Student: The target is bacterioferritin, with this sequence: MKGNREVINQLNQVLYHHLTAINQYFLHSRMFNDWGIEQLGSAEYKESIRQMKHADKVIERILFLEGLPNLQHLGKLYIGQHTEEVLNCDIRKVKENIEAIKQAVELAEAQQDYVTRDLVQEILEKEEEYWDWLDTQLDLVENVGIENYIQSQI

The starting design is a 90-residue minibinder: DDDDDDDEEEIEEEEEEEDDGGSSGRDIFTKNILKEIADFLLKAIEELEEDDDDDDDDDDEEELRILKIFYNIYKQLIENYDEKIEEEEQ

Predicted starting complex, target first:
């Protein structure tokens, strides 16, 4: 099916941000594991996989619309040097993802592409859940202190 | 989830990259990251296939499919950077 060009272009922006997030969360997973903070390492890995699942659905939609998925560009990675900075870097990345996804929701609605709109709305909900989870982790750091928080995540 | 959007944007000053050797250096750094991710994906694929000879767990099957798709994507990305780096070295 031939899709709207602007919708396809915005889906490629969503894809670009997801591919960037995959790399960032993967590197953070390896860093947490190297630091011995295995629960956070597992959480970062699972989020990287979830980003892959979202990117796969976006790729499928672009192909269905007879567009070309752009998989050749990587964005800037926000790499933290310690636990709290990692969490803040991930909040920054998820906010960027959410902004791109919101633009896709708006554009798909305006073009009456309701299937794309529903797809990116579902992804938006999952990104907001991740942002909320990150905020909860930072609240825990504040409430119990960074050393106690890290010990709980080993 | 309501239609109210509480948009709080914080702009943090990004730290300039310390290990930036121009275009060729960035391409080598990026390729190394992609290789590490590809190696990790391959190990995860092998572990799921070894553990799941006759198991039909839907979560494991979906994860395996996604990992294989992205392993191929990362392999292609690595090859593209190899060609780009070779062109710059000639």
């Amino acid at each position: 099916m031939k899709g709207n060009r602007e919708v396809i272009n915005q889906l490629n922006q969503v894809l670009y941000h997801h591919l960037t997030a995959i790399n960032q969360y993967f590197l953070h997973s390896r860093m947490f594991n190297d630091w011995g903070i295995e629960q956070l390492g597992s959480a970062e890995y699972k989020e990287s996989i979830r980003q892959m699942k979202h990117a796969d659905k976006v790729i499928e939609r672009i192909l269905f619309l007879e567009g070309l998925p752009n998989l050749q560009h990587l964005g800037k990675l926000y790499i933290g040097q310690h636990t709290e900075e990692v969490l803040n870097c991930d909040i920054r990345k998820v906010k960027e993802n959410i902004e791109a996804i919101k633009q896709a929701v708006e554009l798909a609605e305006a073009q009456q592409d309701y299937v794309t709109r529903d797809l990116v709305q579902e992804i938006l909900e999952k990104e907001e859940e991740y942002w909320d989870w990150l905020d909860t982790q930072l609240d825990l750091v504040e409430n119990v202190g960074i050393e106690n928080y890290i010990q709980s995540q080993i | 989830d309501d239609d109210d959007d509480d948009d709080e944007e914080e702009i943090e000053e990004e730290e300039e990259e310390e290990d930036d050797g121009g275009s060729s250096g960035r391409d080598i750094f990026t390729k190394n990251i992609l290789k590490e991710i590809a190696d990790f994906l391959l190990k995860a694929i092998e572990e799921l296939e070894e553990d799941d000879d006759d198991d039909d767990d839907d979560d494991d099957e979906e994860e395996l499919r996604i990992l294989k798709i992205f392993y191929n994507i990362y392999k292609q990305l690595i090859e593209n950077y190899d060609e780009k780096i070779e062109e710059e070295e000639q």

Where do they meet?

Tutor: The binder's second and third helices cover a largely hydrophobic patch, including target I22, F26, L27, Y45, I49 and M52 on helices and L71 and L77 in a loop. The target's polar N23 and Q72 and charged R30, K53 and D56 also take part. Everything said here about structures and binding comes from computational prediction, not measurement.

Student: Each trial is compared with the best design so far, the parent sequence. What does L to V at position 34 do?

Tutor: Predicted affinity is about the same, so the parent sequence stays. In helix 2, leucine only grazes target N23, and the shorter valine grazes N23 and L74. Little packing is at stake either way.

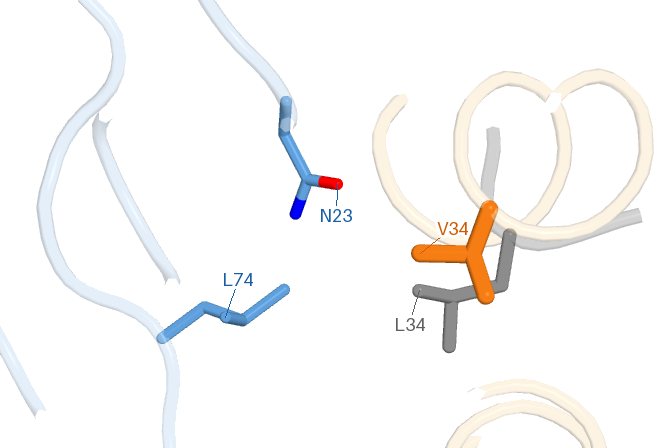
L to V at position 34, with the old side chain gray, the new one orange, and target N23 and L74 blue. Each close-up shows one of several predicted models, with close polar atoms joined by dashes; the text counts only contacts that most of the models share.

Student: And E to M at position 14?

Tutor: The two are level by the score, and E14 stays. This helix 1 glutamate rests against target K76. With methionine the pose shifts and that contact disappears, suggesting it contributes little.

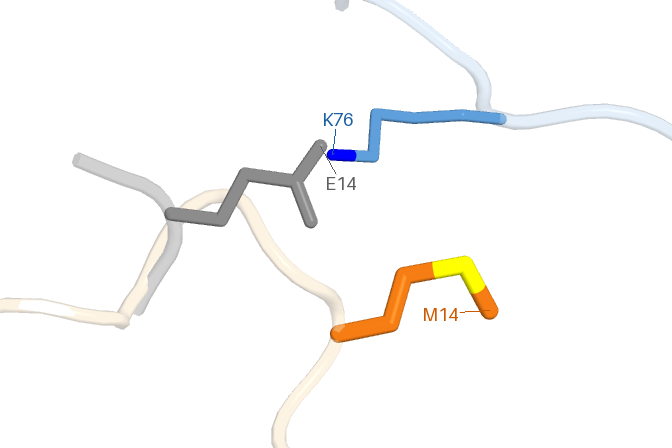
E to M at position 14 with target K76, the old binder overlaid on the new pose.

Student: What about E to S at position 17?

Tutor: Predicted binding is essentially unchanged, so the mutation is not kept. The pose moves, but neither residue makes lasting contact with the target from this spot in helix 1.

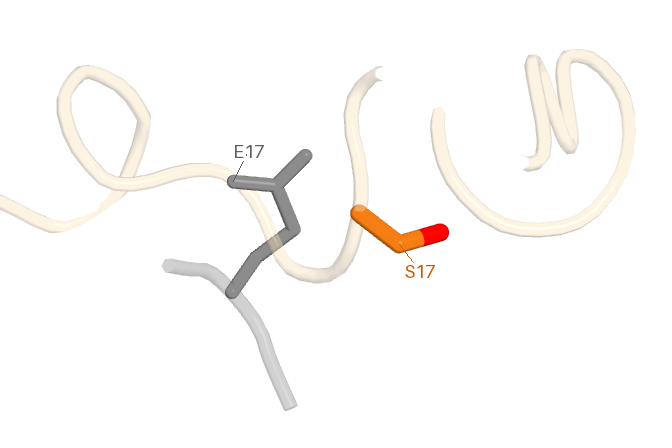
E to S at position 17, the old binder overlaid on the new pose, with no target residue near enough to draw.

Student: How does L to F at position 67 fare?

Tutor: Predicted affinity is much higher, and this becomes the parent sequence. Leucine in helix 3 lies against target I49, while phenylalanine reaches both I49 and M52. The larger ring probably fills this hydrophobic surface better. The pose also shifts: binder R65 gains a salt bridge to target E60, and binder E63 loses its hydrogen bond to target Y45.

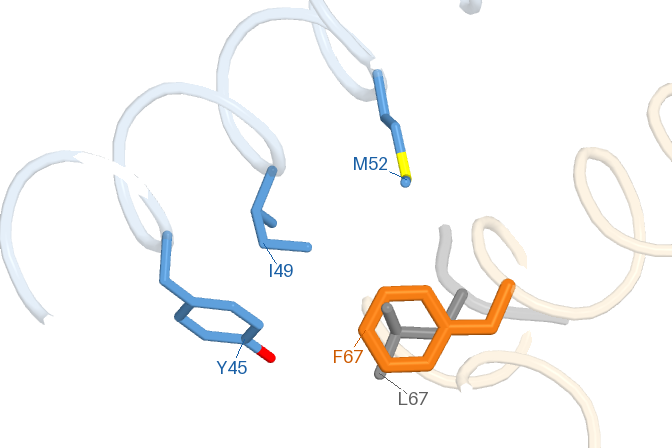
L to F at position 67, with target Y45, I49 and M52.

Student: What happens with I to Y at position 33?

Tutor: It is predicted to bind worse, so isoleucine stays. Both residues sit against target N23 and L27 from helix 2, and tyrosine adds a hydrogen bond to the N23 backbone. The pose shifts, though, so accommodating the bulky ring may cost more than that bond returns.

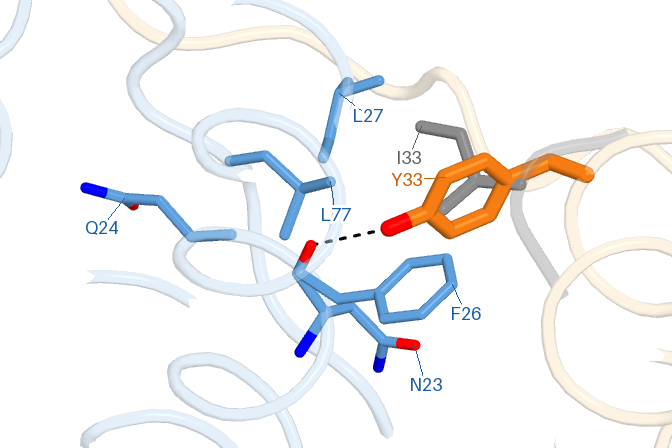
I to Y at position 33, with target N23, Q24, F26, L27 and L77.

Student: And E to M at position 63 together with I to L at position 73?

Tutor: Predicted affinity decreases, and neither helix 3 mutation is kept. Glutamate 63 only brushes target I49, whereas methionine leans on target K53. Position 73 meets target L71 either way. Elsewhere, binder I66 loses contact with target M52, and binder N80 loses its hydrogen bond to target Q72. Those losses may explain the result, but neither mutation can be blamed alone.

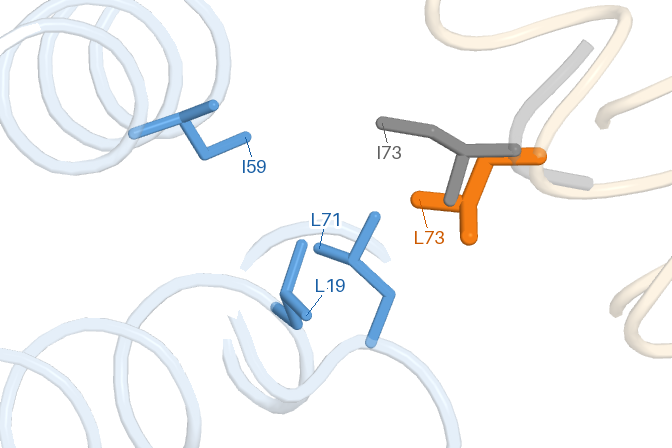
I to L at position 73, with target L19, I59 and L71.

Student: What comes of E to L at position 16?

Tutor: Predicted affinity holds steady, as does the parent sequence. Neither side chain engages the target consistently from helix 1, so the added hydrophobic surface finds no steady partner there.

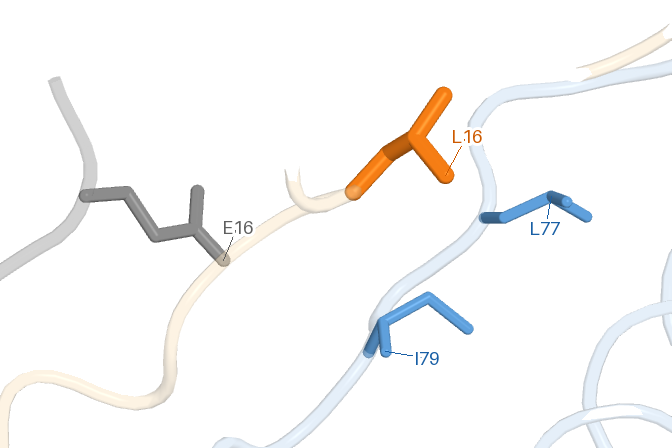
E to L at position 16 with target L77 and I79, the old binder overlaid on the new pose.

Student: How about Y to E at position 74?

Tutor: Predicted binding is stronger, and E74 joins F67 in the parent sequence. Tyrosine in helix 3 both presses against target N23 and hydrogen-bonds to it. Glutamate, a good acceptor for an amide, keeps just the bond, so the ring appears dispensable.

The benefit may come from the accompanying shift in pose. Binder F29 reaches target I79, binder L77 moves from target Q72 to H73, and binder N80 switches its hydrogen bond from target Q72 to the L71 backbone. Binder R65 loses its salt bridge to target E60.

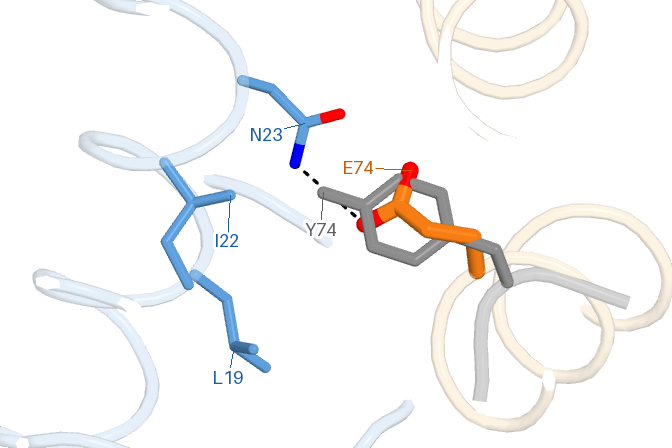
Y to E at position 74, with target L19, I22 and N23.

Student: What does I to K at position 69 do?

Tutor: It is predicted to bind about equally well and is not adopted. Isoleucine in helix 3 skims target D56, while lysine lies along target D56 and I59 and forms salt bridges with D56 and E60. The cost of taking water away from those charges may cancel their attraction.

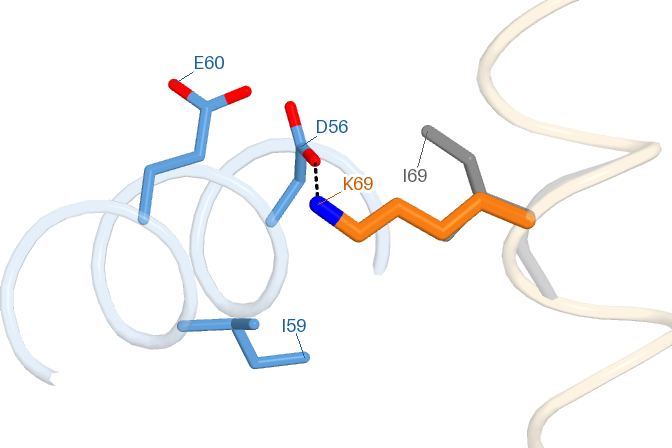
I to K at position 69, with target D56, I59 and E60.

Student: And N to F at position 80?

Tutor: Predicted affinity is far lower, so asparagine stays. From helix 3 it hydrogen-bonds to the target's L71 backbone and nestles against Q72. The phenylalanine side chain cannot form that bond and hardly reaches Q72. Binder F29 trades target I79 for L27, while binder L34 and Y81 lose their packing with target L74 and H73, respectively. The small amide seems to help seat the binder on this loop.

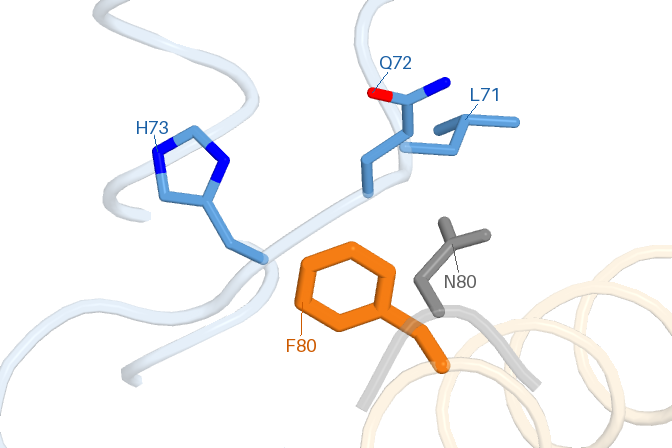
N to F at position 80, with target L71, Q72 and H73.

Student: What about I to V at position 33 along with I to V at position 37?

Tutor: The pair is superior by the score, and both enter the parent sequence. In helix 2, position 33 goes from touching target L27 to touching N23, L27 and L77. Position 37 keeps target F26 but lets go of N23, and binder F29 gains target L77. Smaller side chains may let the helix settle more snugly, which fits the weaker prediction for tyrosine at 33, but neither valine is tested alone.

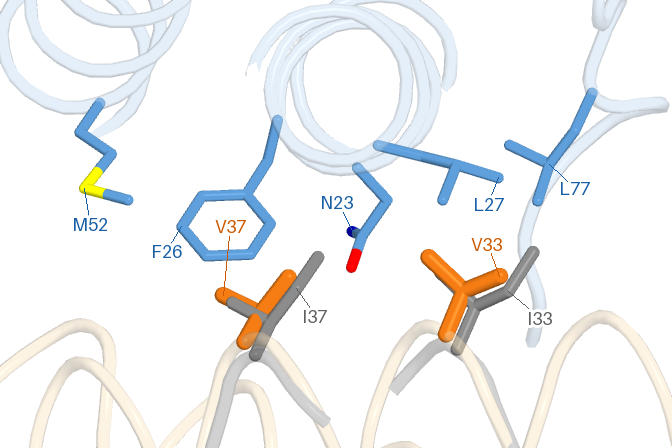
I to V at positions 33 and 37, with target N23, F26, L27, M52 and L77.

Student: How does I to K at position 69 fare in this parent sequence?

Tutor: Again predicted affinity hardly moves, and isoleucine remains. Lysine replaces a glancing contact with target D56 with the same packing and salt bridges as before, and binder V37 picks up target N23. Extra contacts need not mean stronger predicted binding.

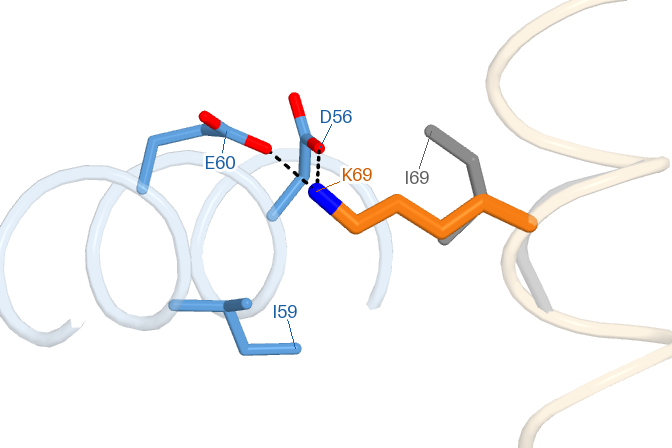
I to K at position 69, with target D56, I59 and E60.

Student: And D to K at position 7 with E to L at position 89?

Tutor: The result is equivalent by the score, so neither is carried forward. These positions, in helices 1 and 3 respectively, have no stable contact with the target before or after.

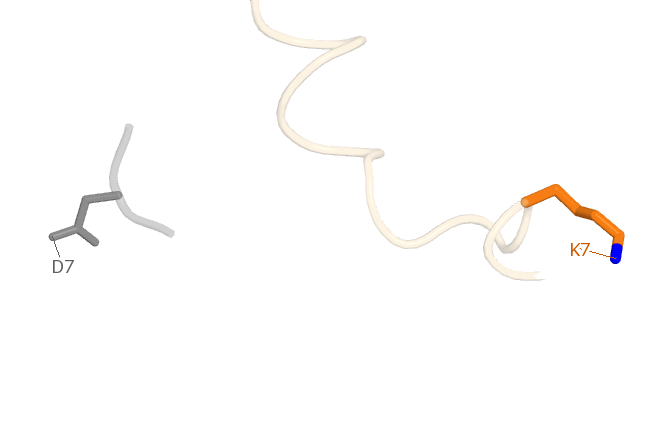
D to K at position 7, the old binder overlaid on the new pose, with no target residue near enough to draw.

Student: What happens with Y to D at position 81?

Tutor: Predicted binding is much weaker, and tyrosine stays. From helix 3 it lies against target H73 and hydrogen-bonds to the target's L74 backbone. Aspartate does neither, probably because it is too short. Binder F29, T30 and L77 also lose their contacts with target L77, L74 and H73, respectively, suggesting that the tyrosine steadies a wider grip on the loop.

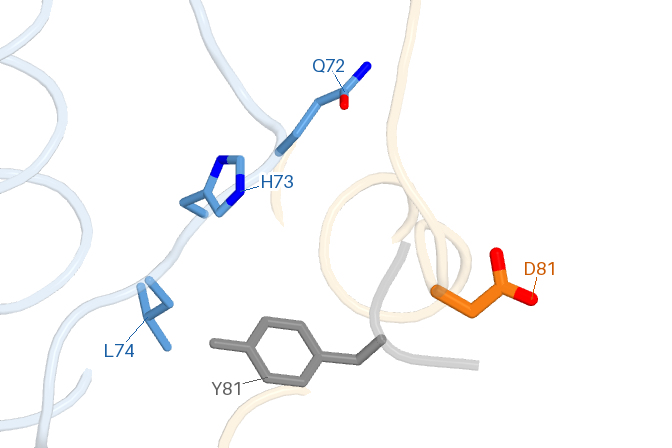
Y to D at position 81, with target Q72, H73 and L74.

Student: And D to S at position 82?

Tutor: Predicted affinity is similar, leaving the parent sequence as it is. Neither residue holds on to the target from this helix 3 position. Binder F67 regains a contact with target M52 that the parent sequence now lacks, without evident benefit.

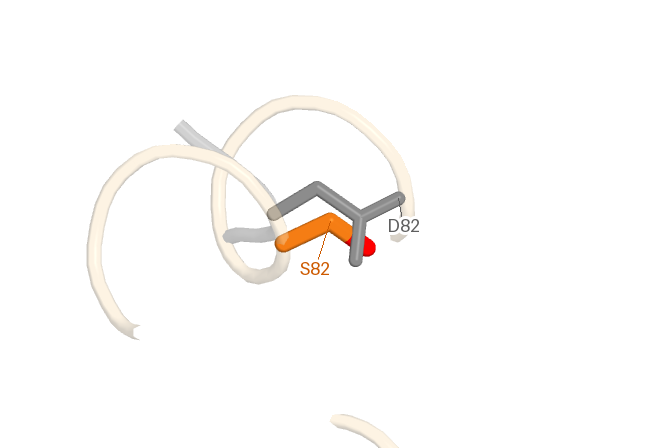
D to S at position 82, with no target residue near enough to draw.

Student: Which design is best overall?

Tutor: The one combining L to F at position 67, Y to E at position 74, and I to V at positions 33 and 37. It is predicted to bind far better than the start, and its interface is modelled with confidence.

Its sequence is: DDDDDDDEEEIEEEEEEEDDGGSSGRDIFTKNVLKEVADFLLKAIEELEEDDDDDDDDDDEEELRIFKIFYNIEKQLIENYDEKIEEEEQ

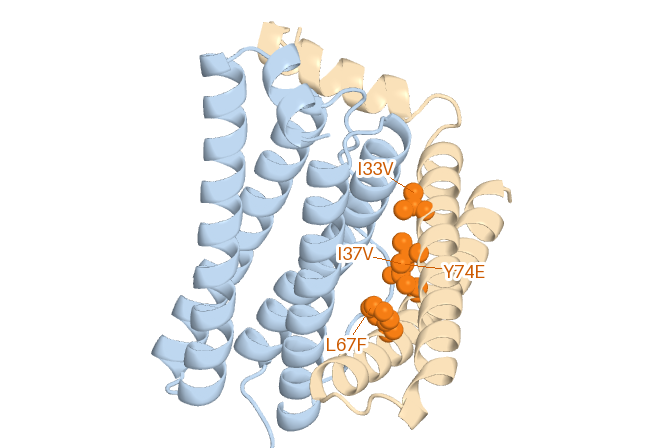
The whole final complex, with the target pale blue, the binder pale orange and the mutated side chains as orange spheres.

Student: So what does this target want from a binder?

Tutor: The predictions favor hydrophobic cover for the target's helices, with aromatic binder residues prominent: F40 on target F26 and Y45, F67 on target I49, and F70 on target I22, M52 and A55. At binder positions 33 and 37 they favor compact valines, judged as a pair, and at 74 a glutamate that hydrogen-bonds to target N23.

On the target's loop, they favor a small amide at binder position 80 and a tyrosine at 81, both hydrogen-bonding to the backbone, with binder F29, T30, L34 and L77 packed nearby. They argue against a bulky ring at 33 or 80, a short acid at 81, and methionine at 63 combined with leucine at 73. Added salt bridges from position 69, like the mutations tried away from the interface, leave predicted affinity about where it is.